# Mutating an antibody Fv against Hfq

The target was the RNA chaperone Hfq from Desulfomonile tiedjei.

Target sequence: MPKTHFNIQDQFLNQVRKARIEVEVLLLSGDSIKGYVRSFDSFCIIIEDHDDIKLVYKHALSLIRAAEPGAKIPGLV

Starting Fv, with each chain numbered sequentially: VH: QVQLVQSGAEVKKPGASVKVSCKASGYTFTSYTIHWVRQAPGQGLEWIGKIRPEDGKAHFNQKFEDRATLTVDRSTSTVYMELSSLRSEDTAVYYCAKLPTGDNDYWGQGTTVTVSS VL: DIQMTQSPSSLSASVGDRVTITCRTSGNDDDPVAWYQQKPGKAPKLLIYNTYYLADAVPSRFSGSGSGTDYTLTISSLQPEDFATYYCQHNELSVYTFGGGTKVEIK

The predicted pose of the binder on its target:
């Protein structure tokens, strides 16, 4: 019964990372940050914006979107 | 409609600086990065750098990092590219562009910079 | 630093020919590649984004392919308006690199 399982969260994060798509991360505080997904695990995302590197806790964010309107994220199921 | 309108042609002597403007219209200026690309006569395209107008953060091709400056004036929706210590090999057409991660790109008309002694 | 090696630097072809242009990157596998067309005296125009996908209003005779470090632009049946210079472009962590260009000329 076990099969290859798509994790929607991981799929999204991998696709924006691979496609070099700048993202905007909206925090529960109402603040937002922009940058590129460098890496991530089950709890955290590393967002890099030139020499500005941030560790973002997944439970502290509201949503992640492409930073530029109309950007295409290939390969989403 | 999206437009990028650049300042006019420049003639400079070696050692001078040039500052090219790129005025954006027809879209939300702060939502999109502006790139600068040049093309010497008979040569290919060369990426200079980019700037995010929202916060003014810029990235550069390593070749230009010491001589290029990108700035933004949000009140006029204008990006500026300044290149210092000019040499004859800097003679080129300089373009500003909205380069996409999707299916649309927009380019300025180009600005010819001629560096001659 | 990423290098983009584009070949050939020029080619001559007739209307109706199949044309293939290649780029090789020195960068990471499966990074996105874009293709641009430029006619004399004009700014470049996007043809292909993210390796495979046609830009808006680009004819279906254009196609992109590739994987790893090797990428191709194909024109299945060359038309008179396709005589131009073509550039590949690679993006790695916000740094953009163009290939050297391929001039497609009338034979």

Every structure and effect described here was computed by a prediction model, and none was measured.

## 1. VH R52K and VL N91T

In the starting design, the first parent, VH R52 (CDR-H2) formed salt bridges with Hfq E22 and D49 and packed against K34. VL N91 (CDR-L3) grazed Hfq R20. Predicted affinity fell steeply with these mutations. No reliable pose emerged. Lysine may not span the acidic residues as arginine does, although either mutation could have been responsible.

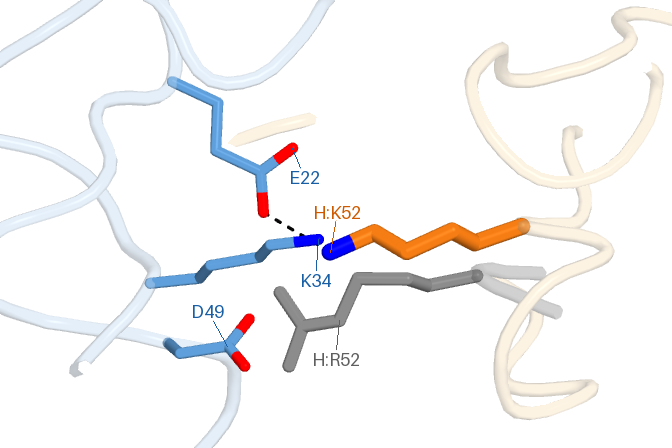
VH R52K near Hfq E22, K34 and D49, with the old side chain gray, the new one orange and target residues blue. Only one of the repeated predictions is pictured each time, with dashes for its possible hydrogen bonds; the text follows the consensus of the predictions, so the two can differ.

## 2. VL N91F and S94V

These CDR-L3 residues lightly touched Hfq R20 and Y36, respectively. Binding probably deteriorated with the pair. The model could not place the variant confidently, leaving the cause unclear.

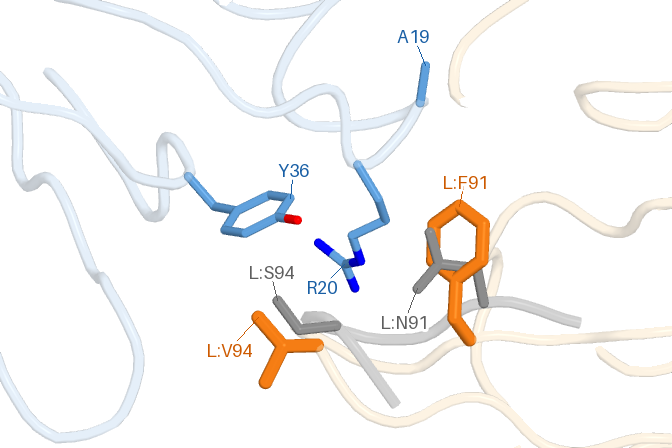
VL N91F and S94V near Hfq A19, R20 and Y36.

## 3. VL L93N

VL L93, also in CDR-L3, just reached Hfq R20. Asparagine produced looser predicted binding than the parent. There was no dependable pose to inspect, but a small polar side chain may suit this spot poorly.

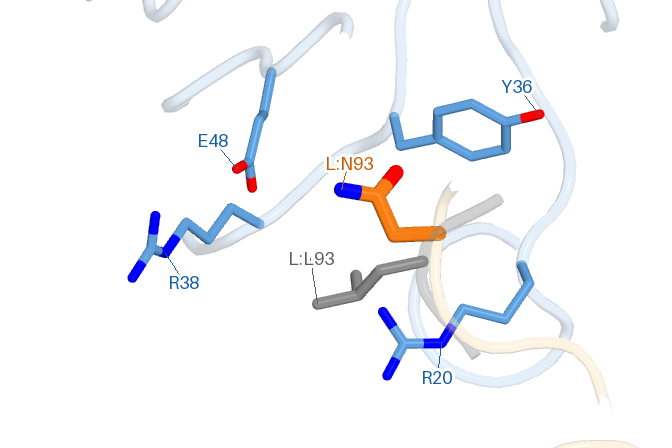
VL L93N near Hfq R20, Y36, R38 and E48.

## 4. VL L93I

The same leucine, with its faint contact to Hfq R20, became isoleucine. This was predicted to leave the Fv better able to bind, and the variant became the parent. VL I93 packed against Hfq R20, Y36 and E48. Branching nearer the backbone probably fitted the tyrosine ring and the aliphatic stems of the charged residues better.

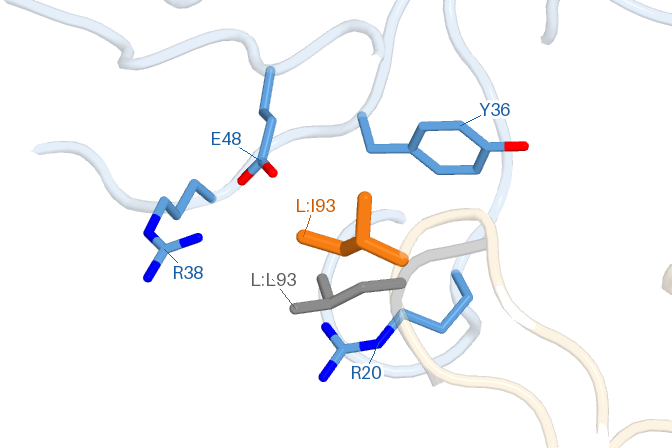
VL L93I near Hfq R20, Y36, R38 and E48.

## 5. VH K57Y and VL Y49F

VH K57 (CDR-H2) paired with Hfq D49 and lay against H50, while framework residue VL Y49 brushed Hfq K72. Modelled affinity moved sharply downward. No trustworthy pose remained. Removing a positive charge beside an acidic residue is a plausible cause, though it was not tested alone.

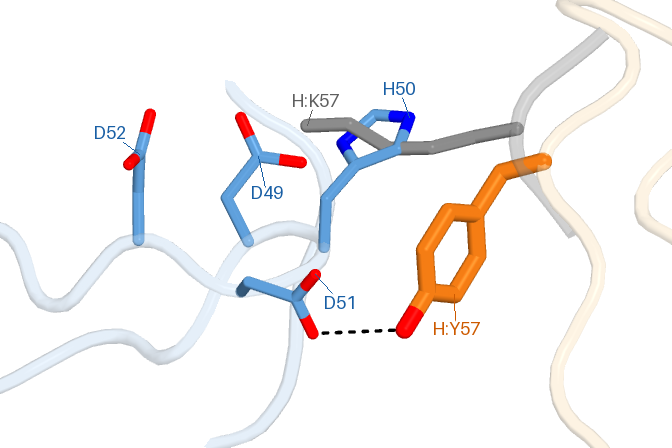
VH K57Y near Hfq D49, H50, D51 and D52.

## 6. VH S31P

VH S31 (CDR-H1) rested against Hfq P69. By the model's reckoning, the proline variant was about as good a binder as the parent, which was retained. Proline kept the contact, suggesting that the serine hydroxyl mattered little.

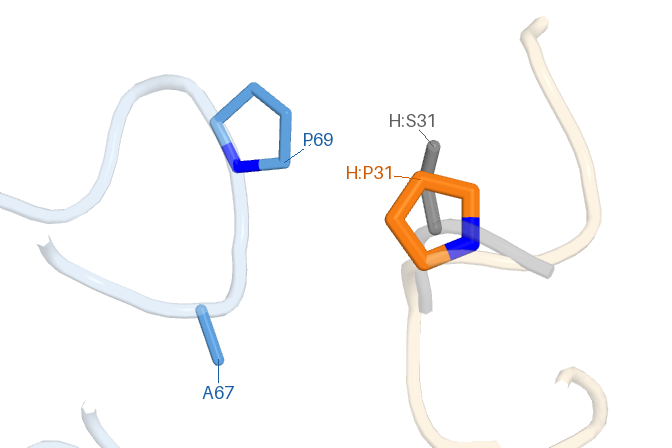
VH S31P near Hfq A67 and P69.

## 7. VH Y32K

VH Y32 (CDR-H1) packed against Hfq E68 and P69 and hydrogen-bonded to the P69 backbone. Predicted affinity showed a large decline from the parent. The pose became uncertain. A flexible lysine probably could not replace the ring's flat surface, even with a glutamate nearby.

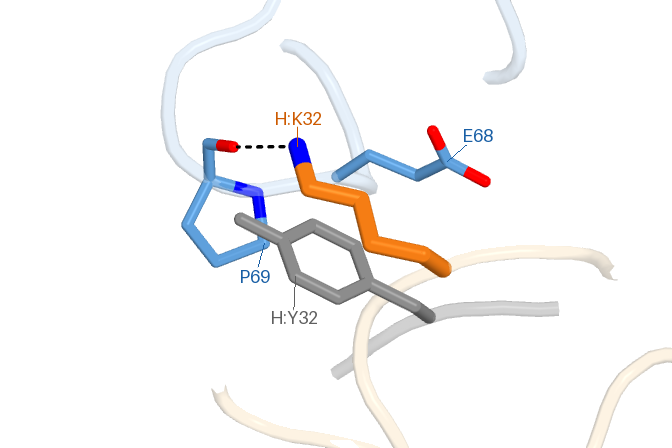
VH Y32K near Hfq E68 and P69.

## 8. VH T33Y and H59K

VH T33 (CDR-H1) hydrogen-bonded through its backbone to Hfq E68, and VH H59 (CDR-H2) lay against Hfq H50. Binding probably improved, and both mutations were carried forward. VH Y33 kept the backbone bond and added packing and a hydrogen bond with Hfq E22, while VH K59 only skimmed H50. VL S94 gained packing on Hfq Y36, and VL I93 lost it on E48. Tyrosine's longer reach may explain the gain, but it was not isolated.

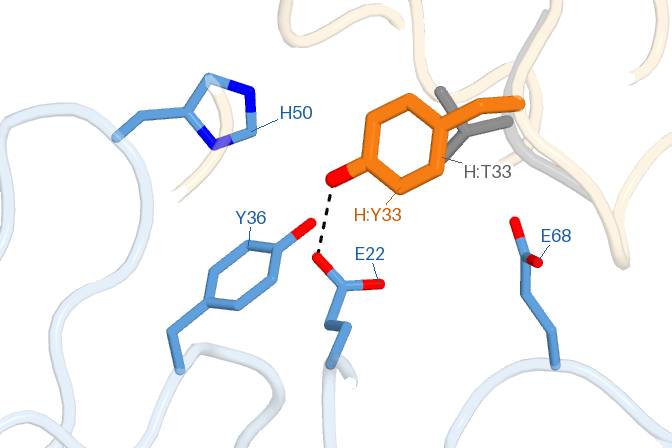
VH T33Y near Hfq E22, Y36, H50 and E68.

## 9. VL D31Y, Y52E and I93L

VL D31 (CDR-L1) formed a salt bridge with Hfq R20, VL Y52 (CDR-L2) had no lasting contact, and VL I93 packed on Hfq R20 and Y36. Together the mutations produced looser modelled binding. VL Y31 merely packed against R20, VL E52 remained out of contact, and VL L93 only grazed Hfq E48. Losing the charge pair and the isoleucine's fit probably outweighed new packing between VH T101 and Hfq I21.

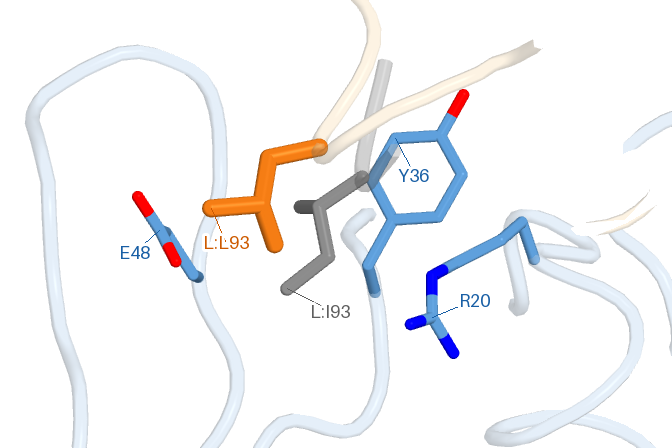
VL I93L near Hfq R20, Y36 and E48.

## 10. VH S31D and VL E92G

VH S31 sat against Hfq P69, and VL E92 (CDR-L3) had no persistent contact. The variant was predicted to be better able to bind and became the parent. VH D31 still packed on P69, and VL G92 lightly touched Hfq R20. VH K59 and T101 settled against Hfq H50 and A71, respectively, while VL N91 lost packing on R20. These shifts offer no clear explanation for the gain.

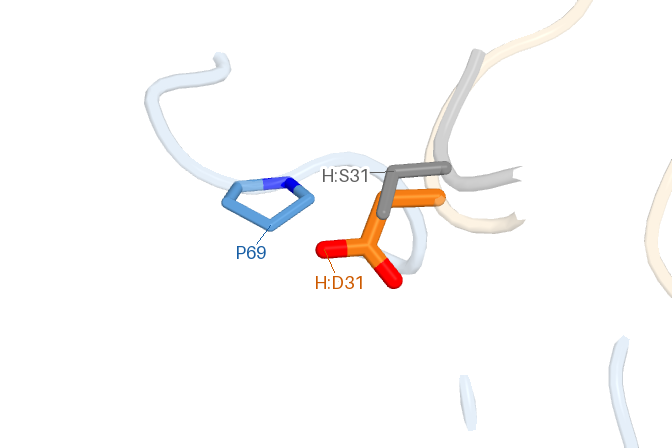
VH S31D near Hfq P69.

## 11. VH L99S with VL N50T and N91R

All three made only glancing contacts: VH L99 (CDR-H3) with Hfq E68, VL N50 (CDR-L2) with Hfq A19 and P74, and VL N91 with Hfq R20. Computed affinity moved upward, making this the new parent.

VH S99 hydrogen-bonded to E68, VL T50 packed against A19 and P74, and VL R91 stayed marginal. VH Y33 also reached Hfq H50 and VH K59 paired with Hfq D51, although VL S94 lost its packing on Hfq Y36. A hydroxyl beside a carboxylate and a methyl beside nonpolar residues both make chemical sense, but their contributions could not be separated.

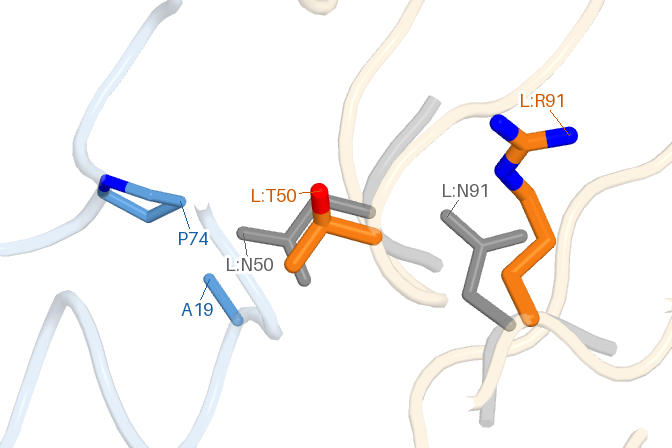
VL N50T and N91R, with Hfq A19 and P74.

## 12. VL D31V and I93N

VL D31 paired with Hfq R20, and VL I93 packed against Hfq R20, Y36 and R38. The model rated this variant a weaker binder than the parent. VL V31 hardly reached R20. VL N93 still packed on R20 and Y36 and added a backbone hydrogen bond to Y36, but lost R38. That bond apparently could not repay the lost salt bridge and packing.

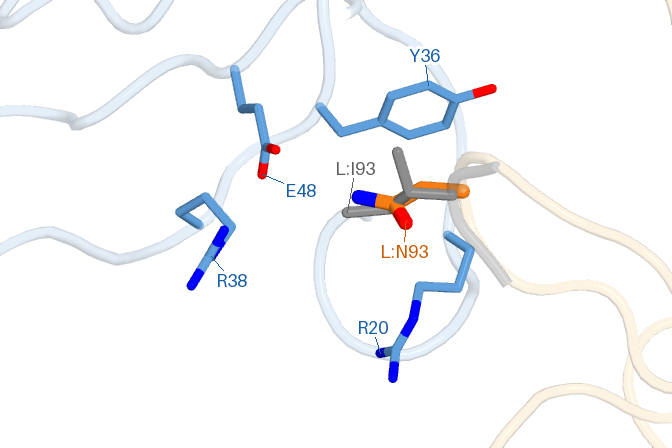
VL I93N near Hfq R20, Y36, R38 and E48.

## 13. VH Y32T and VL Y49H

VH Y32 covered Hfq E68 and P69, and VL Y49 lay against Hfq K72. Predicted affinity dropped far below the parent's. VH T32 packed on and hydrogen-bonded to E68 but lost P69, VL H49 made no steady contact, and VH S99 lost its bond to E68. Together with variant 7, this suggests that the tyrosine's hold on P69 mattered.

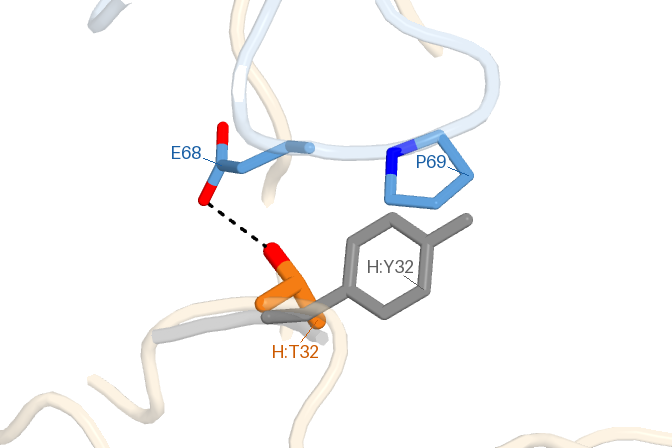
VH Y32T near Hfq E68 and P69.

## 14. VH R52F and S99T with VL P32A

VH R52 bridged Hfq E22 and D49, VH S99 bonded to Hfq E68, and VL P32 (CDR-L1) packed on Hfq A19 and R20. Binding probably deteriorated. VH F52 packed on Hfq K34 instead, VH T99 lost contact, and VL A32 kept only R20. VH D55 replaced VH E54 as the partner of K34, and VH K57 lost D49. The missing polar interactions likely outweighed the new packing.

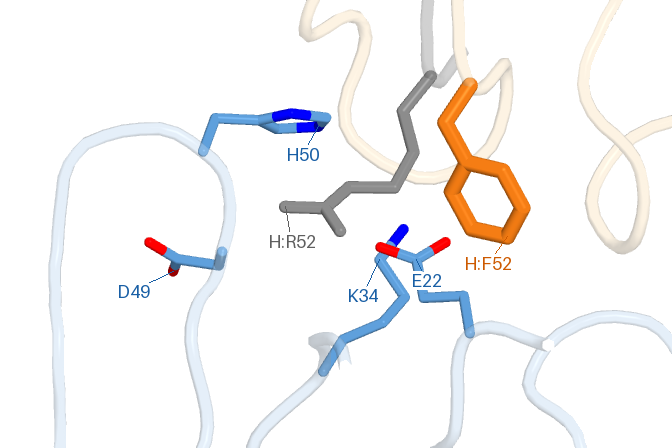
VH R52F near Hfq E22, K34, D49 and H50.

## 15. VH R52E

This mutation reversed the charge that paired with Hfq E22 and D49. It produced far looser predicted binding. VH E52 found a salt bridge with Hfq K34 but sat close to the like-charged E22, and VH Y33 lost its packing on Hfq E22 and H50. As a lone mutation, it gave the clearest evidence that this position favored a positive charge.

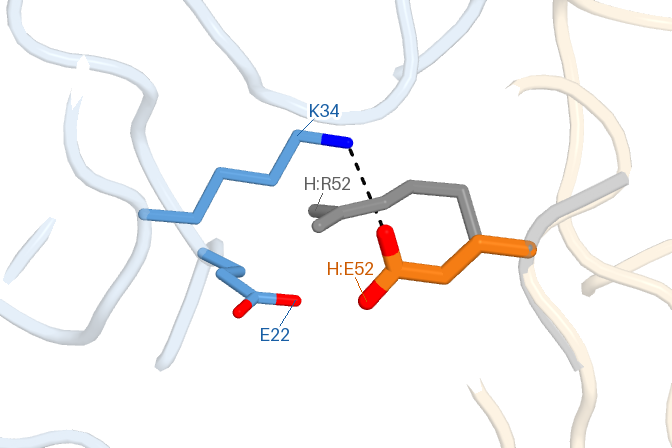
VH R52E near Hfq E22 and K34, with the old binder laid onto the new pose.

## 16. VH T101L and VL G92D

VH T101 (CDR-H3) packed on Hfq G70 and A71 and shared a backbone hydrogen bond with K72. VL G92 grazed Hfq R20. The model left this variant less able to bind. VH L101 lost steady contact, perhaps being too bulky to lie so close to the target loop. VL D92 gained a salt bridge with R20, but VL I93 stopped packing there.

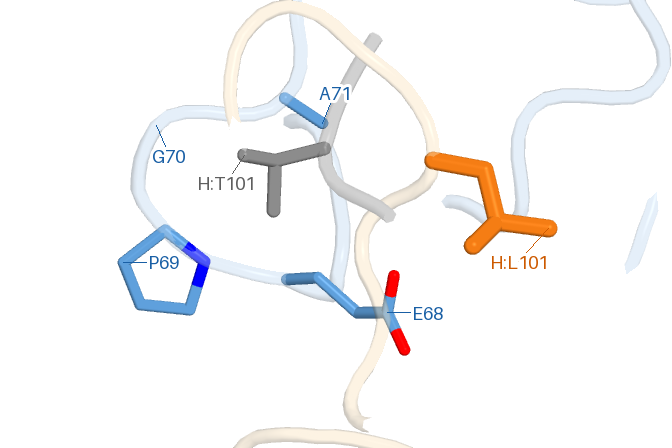
VH T101L near Hfq E68, P69, G70 and A71.

## 17. VH S99D and VL Y49F

VH S99 hydrogen-bonded to Hfq E68, and VL Y49 packed on Hfq K72. Modelled affinity moved downward. VL F49 preserved its contact, whereas VH D99 pressed a negative charge against E68. Repulsion in place of a hydrogen bond was the likelier cause.

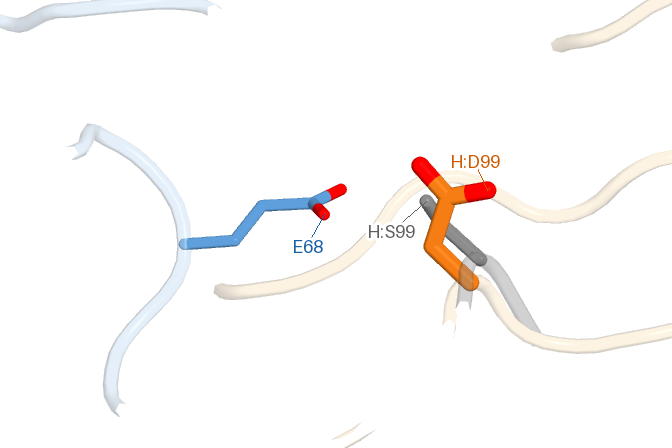
VH S99D near Hfq E68.

## 18. VH R52K and E54Q with VL D31N

All three formed salt bridges: VH R52 with Hfq E22 and D49, VH E54 (CDR-H2) with Hfq K34, and VL D31 with Hfq R20. By the model's reckoning, the variant was a much weaker binder. VH K52 kept E22 but lost D49 and sat near the like-charged K34, and VH K57 also lost D49. VH Q54 and VL N31 hydrogen-bonded to their old partners. These conservative changes together probably eroded the charge complementarity.

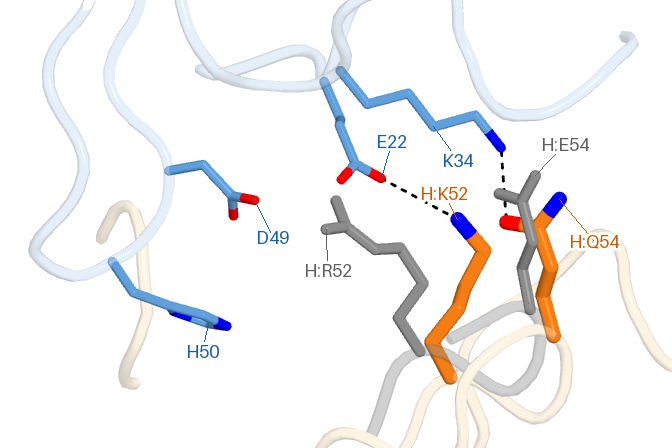
VH R52K and E54Q near Hfq E22, K34, D49 and H50.

## The final design

Variant 11 was the best overall, with a confidently modelled interface and far better predicted binding than the start. It carried VH S31D, T33Y, H59K and L99S, and VL N50T, N91R, E92G and L93I.

Final Fv: VH: QVQLVQSGAEVKKPGASVKVSCKASGYTFTDYYIHWVRQAPGQGLEWIGKIRPEDGKAKFNQKFEDRATLTVDRSTSTVYMELSSLRSEDTAVYYCAKSPTGDNDYWGQGTTVTVSS VL: DIQMTQSPSSLSASVGDRVTITCRTSGNDDDPVAWYQQKPGKAPKLLIYTTYYLADAVPSRFSGSGSGTDYTLTISSLQPEDFATYYCQHRGISVYTFGGGTKVEIK

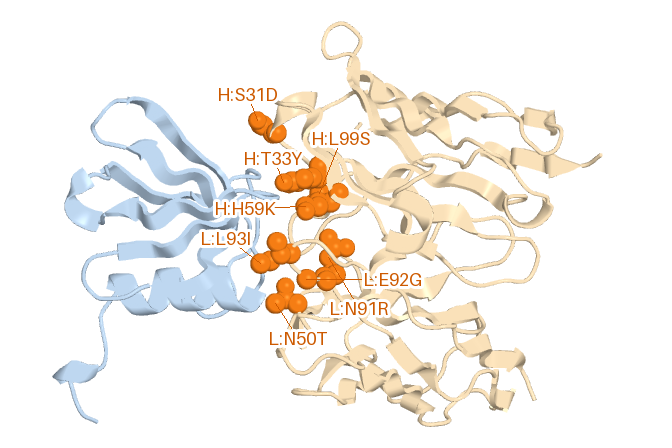
The final complex, with Hfq pale blue, the Fv pale orange and side chains that differ from the start as orange spheres.

## What Hfq wants from a binder

The predictions favor matched charges in CDR-H2: arginine at VH 52 for Hfq E22 and D49, lysines at VH 57 and 59 for Hfq D49 and D51, and glutamate at VH 54 for Hfq K34. Tyrosine at VH 33 adds a hydrogen bond to E22.

Along the Hfq loop from E68 to P74, they favor tyrosine at VH 32, serine at VH 99, threonine at VH 101 and VL 50, and an aromatic ring at VL 49. VH 31 appears tolerant. Around Hfq R20 and Y36, they favor aspartate at VL 31 and isoleucine at VL 93.

They argue against replacing VH R52 or Y32, putting acids at VH 52 or 99, enlarging VH 101, or trading salt bridges for neutral contacts. The evidence is firmest for VH 32, VH 52 and VL 93, where single mutations shifted predicted binding. Most other preferences were inferred from combinations.